Reshaping a Minibinder Against an Enterococcal Bacteriocin

A tryptophan sits in a loop of the target, followed closely by a valine, a glutamate and an isoleucine. The target is a lactococcin 972 family bacteriocin from Enterococcus, and the binder is a helical protein of 63 residues.

Target sequence: MKNTLLLSITTMALLSLFSGSVNASENSQIKIENKNEILGGWTEEEGLFSHILDSRSTKATVKHTGKADYRYSGVKQEKRAHGWTTWQNVYHYTTAQMHSLTGKVLSNSGRRWGTSGTEAISPYVWVGEIPGSAKAKTFYGK

Starting binder: LEEIMEVILRRVRRNTGWTRRQQVRFIVDGMKNEFAGLGADDPDVIAAFYRIADRYLREEDAQ

Computed backbone of the complex, before any changes:
């Protein structure tokens, strides 16, 4: 049951040849950033966004609000993400996260599930005098 | 590292009203966030972030 060396050699040699859709290593390389169940949200730079198909009935029933909260803990400024979603009769979630400039998650509320209104609040993160070094983002999905 | 610095410096370039101290602080805070959980609280690592920030900003000044 020790085929580790054979698998390693095969993987290196075949990756350049199999660029098709059946290539399992490309599927495993697709990170959460590209294929998630996020249907919409809010960011400080973009404002509200939605990935829902442009259907009047679906788009008209969901409401989402996101913002950044700020506070001082002594001389240190802190920042968090805060989001709300109302989606009647749809089991859904809201998530609030603070991100680094490249999108690394610094703090996370987790998914807060519900069928009417949901609210998510990330933990505070410390930011310097320039709070833009960390970005607030909120998301919703089902 | 170079990819991370380019993301950070792009934001610095867009914020022309910052002082040099603010630029340095933003870069260091940005780097700390990118390496959070990987030893970025080590004083030696933080000192290196300040040196890196100063080097890149001086290179920006030189065109």

All structures and changes in binding described here are computed, and none has been confirmed by measurement. Each step makes one or two replacements in the template, meaning the best design so far, and is compared with it.

1. F26->W + A36->M. Binder F26, in helix 2, rests against target L101, I130 and S133, while the backbone of loop residue A36 hydrogen-bonds to target K104. Following these replacements, the complex is predicted to be less stable. No reliable pose emerges. Either larger side chain could crowd the interface, but their effects cannot be separated.

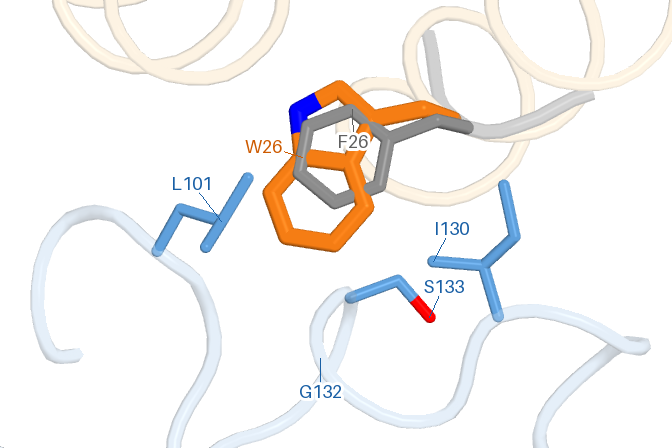
F26->W near target L101, I130, G132 and S133, with the old side chain gray, the new one orange and target residues blue. Here and below, any dashes link polar atoms that lie close in one sampled model; only those that persist from model to model count as bonds in the text.

2. R11->E. In helix 1, R11 forms a salt bridge with target E45 but lies near the positive K135. The charge reversal is of interest because it improves predicted binding. The pose shifts, and E11 now has a like-charged neighbor of its own in E45. Relief of repulsion from K135 may outweigh the lost bridge. This variant becomes the template.

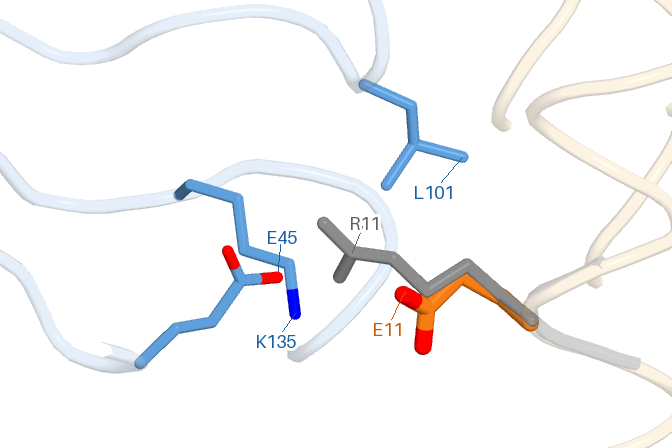
R11->E with target E45, L101 and K135.

3. V7->M. V7, in helix 1, packs against target L101 and T102. The computed effect on binding is strongly negative. Methionine keeps only T102, and the binder moves, bringing its I4 and F35 against target A13 and I9. A long, flexible chain probably fits here less well than a compact, branched one.

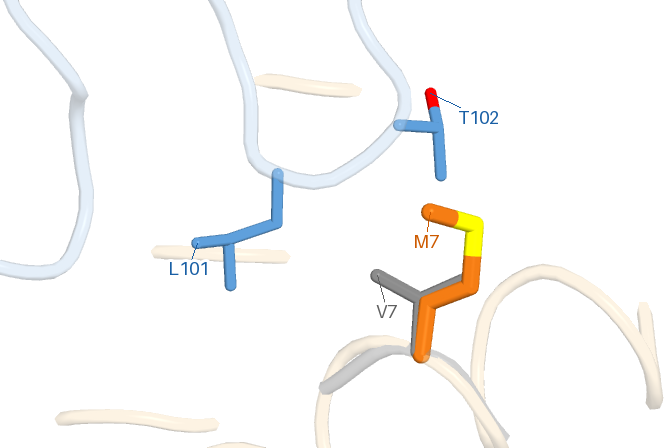
V7->M with target L101 and T102.

4. Consider F35->G. This helix 2 phenylalanine only grazes target K104. Removing its ring leaves predicted binding about the same. In a shifted pose, glycine brushes target L17 and K104, so the ring seems to contribute little. The template is unchanged.

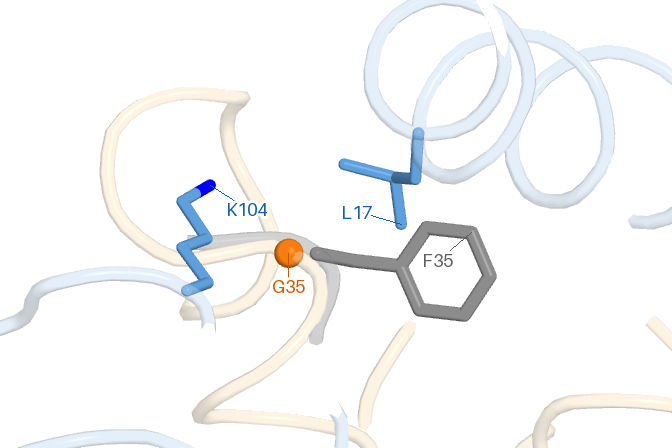
F35->G with target L17 and K104.

5. Q22->D. Q22, in helix 2, lies against target I130. Predicted binding deteriorates relative to the template. Aspartate still reaches I130, but the pose moves and binder N33 loses target S100. A negative charge may be unwelcome beside the hydrophobic I130 and the acidic E129.

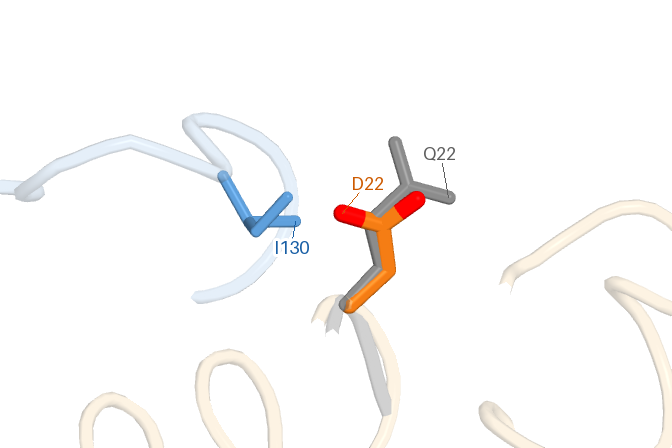
Q22->D with target I130.

6. W18->I + E34->Q. Loop residue W18 packs against target I130. E34, in helix 2, hydrogen-bonds to the target's S100 and T102 side chains and L101 and T102 backbone, and through its own backbone to K104. With both replaced, the modelled complex is far less stable, and no dependable pose is found. Glutamine trades an acceptor oxygen for a donor group, which could disrupt this network, but losing the tryptophan may matter too.

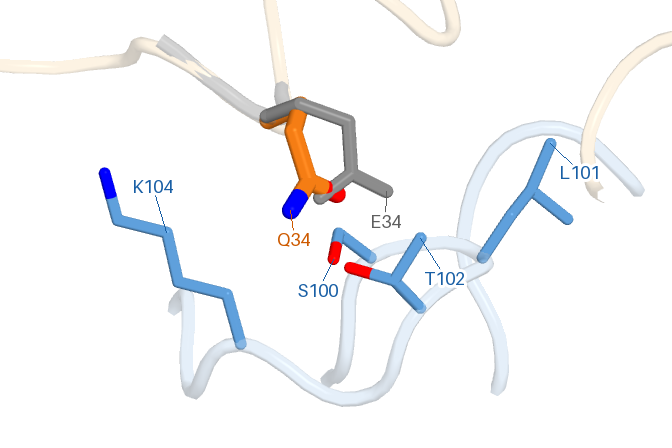
E34->Q with target S100, L101, T102 and K104.

7. N33->Y + A36->L. N33, in helix 2, touches target S100 and L106 and hydrogen-bonds to the S133 backbone; A36 bonds to target K104. The pair merits attention because it impairs predicted binding. Tyrosine reaches target L106, V125, S133 and A134 and bonds to the W126 backbone, but both L36 and E34 lack the former backbone bonds to K104. Added bulk at either position may displace this end of the helix.

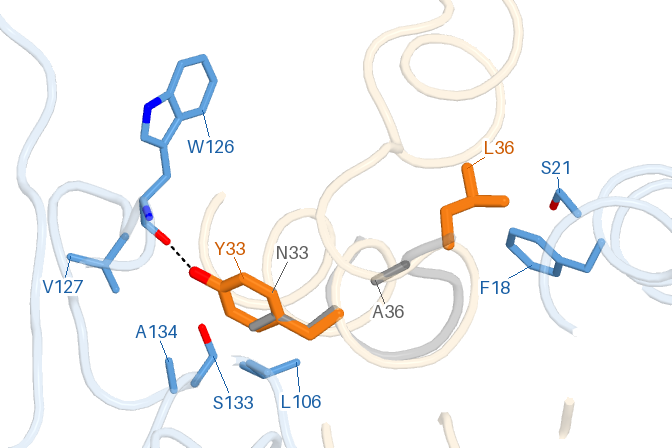
N33->Y + A36->L with target F18, S21, L106, W126, V127, S133 and A134.

8. F35->Y. F35 lies at the edge of the interface, just meeting target K104. The predicted effect on binding is neutral. The pose shifts, but tyrosine makes the same marginal contact. As with glycine, the position appears tolerant, and the template stays.

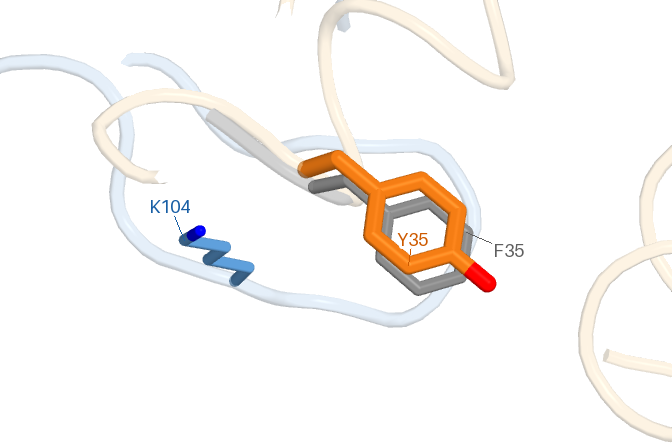
F35->Y with target K104.

9. Take N33->Q, which lengthens by one carbon the side chain touching target S100, L106 and S133. It is predicted to hurt binding severely. Glutamine keeps L106, but its hydrogen bond goes to the W126 backbone instead of S133. Binder F26 gains target G132, and D29 gains W126. The longer reach may pull the helix out of its preferred position.

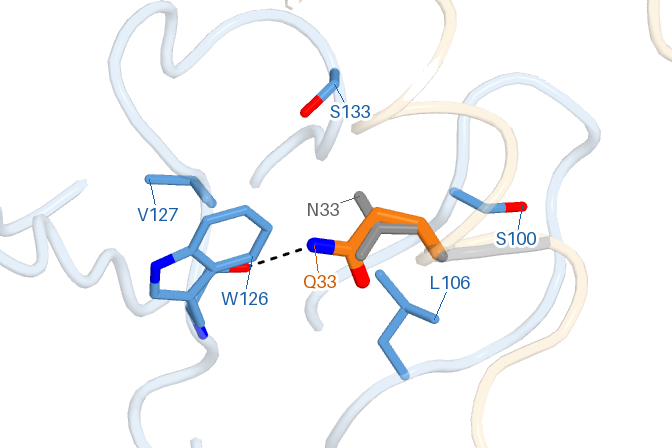
N33->Q with target S100, L106, W126, V127 and S133.

10. E11->N. E11 sits near the like charge of target E45. Computed binding holds steady against the template. Asparagine only skims target E45, L101 and K135, while binder R14 forms a salt bridge with E45 in the shifted pose. The gain in step 2 therefore probably owes more to removing arginine than to adding an acid. E11 is retained.

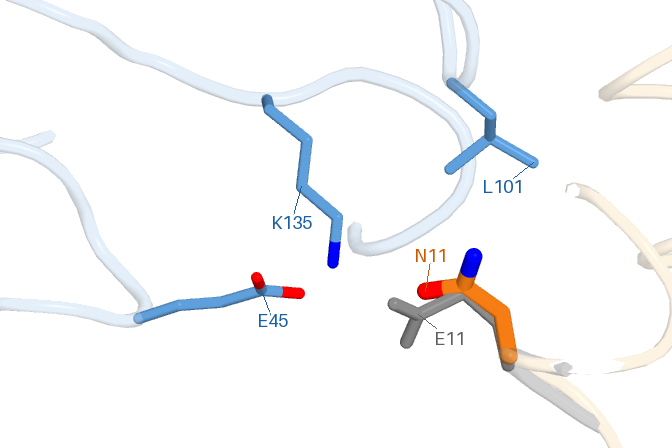
E11->N with target E45, L101 and K135.

11. K32->R + D54->R. Neither K32, in helix 2, nor D54, in helix 3, has a lasting contact with the target. Following the replacements, the complex is predicted to be more stable. R32 packs against target W126, binder F26 gains G132, and R54 makes no steady contact. A flat, positive guanidinium group suits an aromatic ring, making R32 the plausible contributor, although an indirect effect of R54 cannot be excluded. Both enter the template.

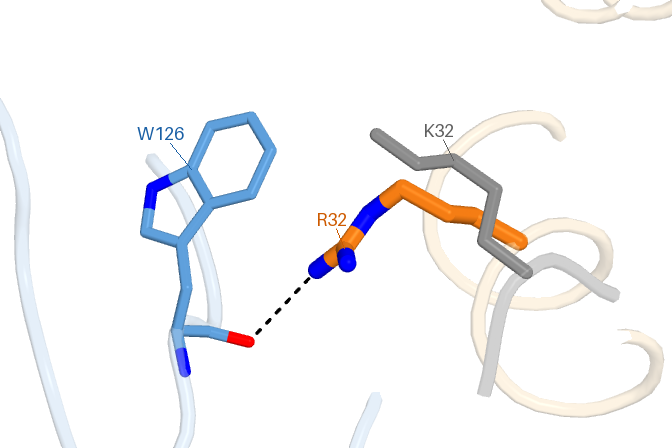
K32->R with target W126.

12. I8->E + F26->L. I8, in helix 1, packs against target L101, and F26 covers L101, I130, G132 and S133. This pair is instructive because it greatly impairs predicted binding. E8 scarcely reaches L101 and L26 loses it, although binder E11 moves onto L101 and R25 onto I130. Poorer hydrophobic cover of L101 is a likely cause, and either replacement could be responsible.

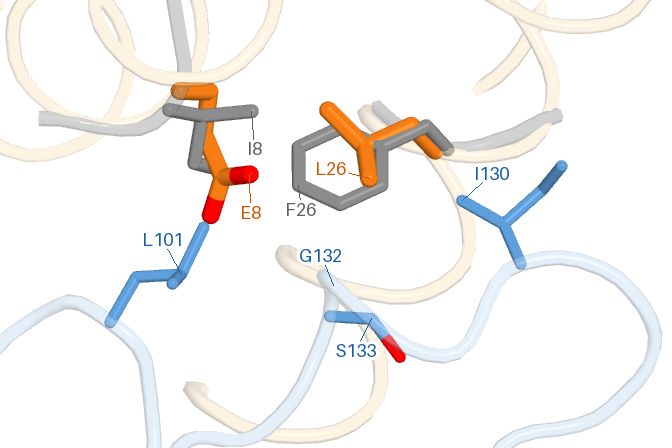
I8->E + F26->L with target L101, I130, G132 and S133.

13. I8->K. Here the isoleucine against target L101 is replaced alone. The computed effect on binding is strongly negative, and no trustworthy pose remains. Together with step 12, this suggests that charge is poorly tolerated here, whether because of L101 or the binder's own packing.

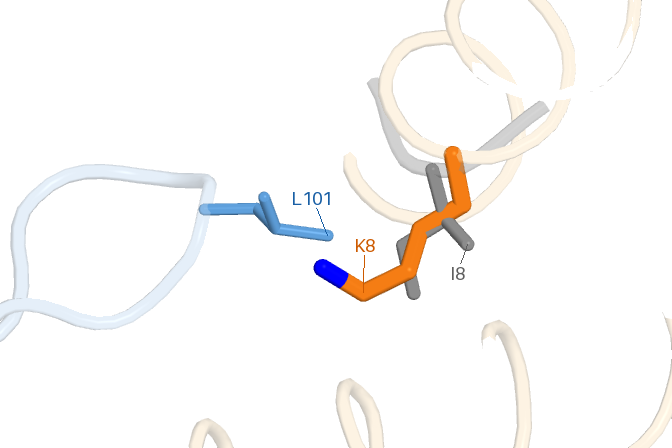
I8->K with target L101.

14. Consider N33->L. In the present template, N33 touches target L106 and hydrogen-bonds to the S133 backbone. The replacement is predicted to help binding. Leucine gives up the bond and packs against both residues; as the pose adjusts, target L101 gains binder E11 and loses I8. Leucine branches at the same carbon as asparagine, so it probably fills the same space with a surface better suited to L106. It joins the template.

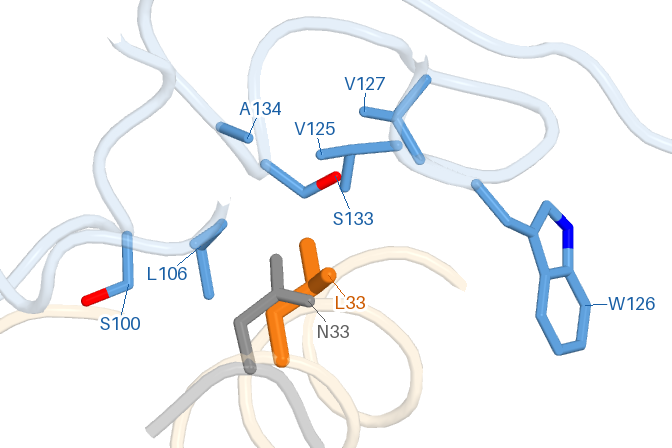
N33->L with target S100, L106, V125, W126, V127, S133 and A134.

15. V7->I + D29->M. V7 packs against target L101 and T102, while D29, in helix 2, lightly touches V127, G128, E129 and S133. Predicted binding stays level with the template. I7 keeps both partners, M29 lies against target W126, V127 and S133, and binder Q22 gains a hydrogen bond to E129. The contacts do not explain why nothing is gained. Neither replacement is kept.

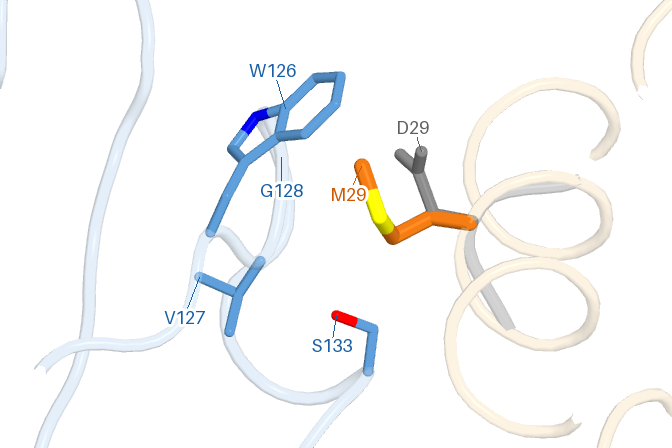
D29->M with target W126, V127, G128 and S133.

16. L33->I. L33 rests against target L106 and S133. Following the replacement, the modelled complex is less stable. Isoleucine also reaches W126 and V127, and binder E11 and R25 form salt bridges with target K135 and E129. However, R32 loses a hydrogen bond to the W126 backbone, and A36 loses its bond to K104. Branching nearer the backbone may shift the helix enough to break them.

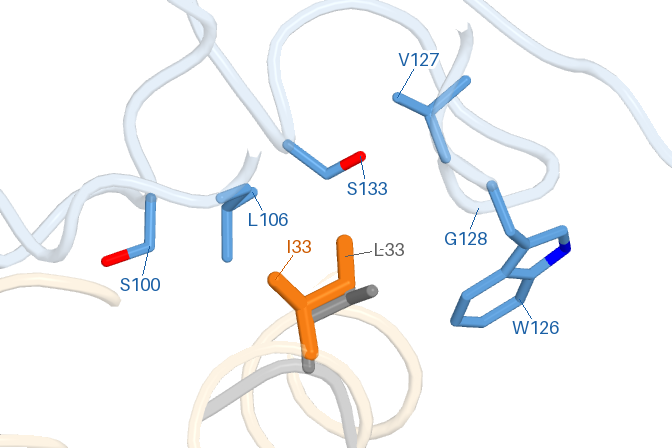
L33->I with target S100, L106, W126, V127, G128 and S133.

The best design is the template from step 14, which carries R11->E + K32->R + N33->L + D54->R. It is predicted to bind far better than the starting design, with a confidently modelled interface.

Final binder: LEEIMEVILREVRRNTGWTRRQQVRFIVDGMRLEFAGLGADDPDVIAAFYRIARRYLREEDAQ

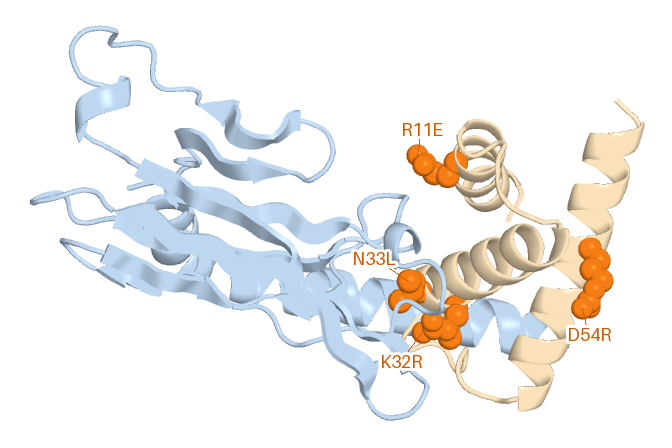
The final complex, with the target pale blue, the binder pale orange and side chains that differ from the start as orange spheres.

Against this target, the predictions favor hydrophobic cover for two patches: a compact, branched residue at binder position 7 against L101 and T102, W18 and Q22 against I130, and F26 spanning both. Polar contacts frame these patches, with binder R21 pairing with target E129, E34 bonding to the S100 to T102 loop, and the A36 backbone holding K104. The support for W18, F26, E34 and A36 rests on contacts and paired replacements only, and R21 is untested.

The predictions also favor leucine at binder position 33 against target L106, arginine at 32 beside W126 (introduced together with R54), and glutamate or asparagine rather than arginine at 11. Position 35 appears permissive. They disfavor methionine at 7, charge at 8, aspartate at 22, and glutamine or isoleucine at 33, where matching the shape seems to matter more than reaching additional target residues.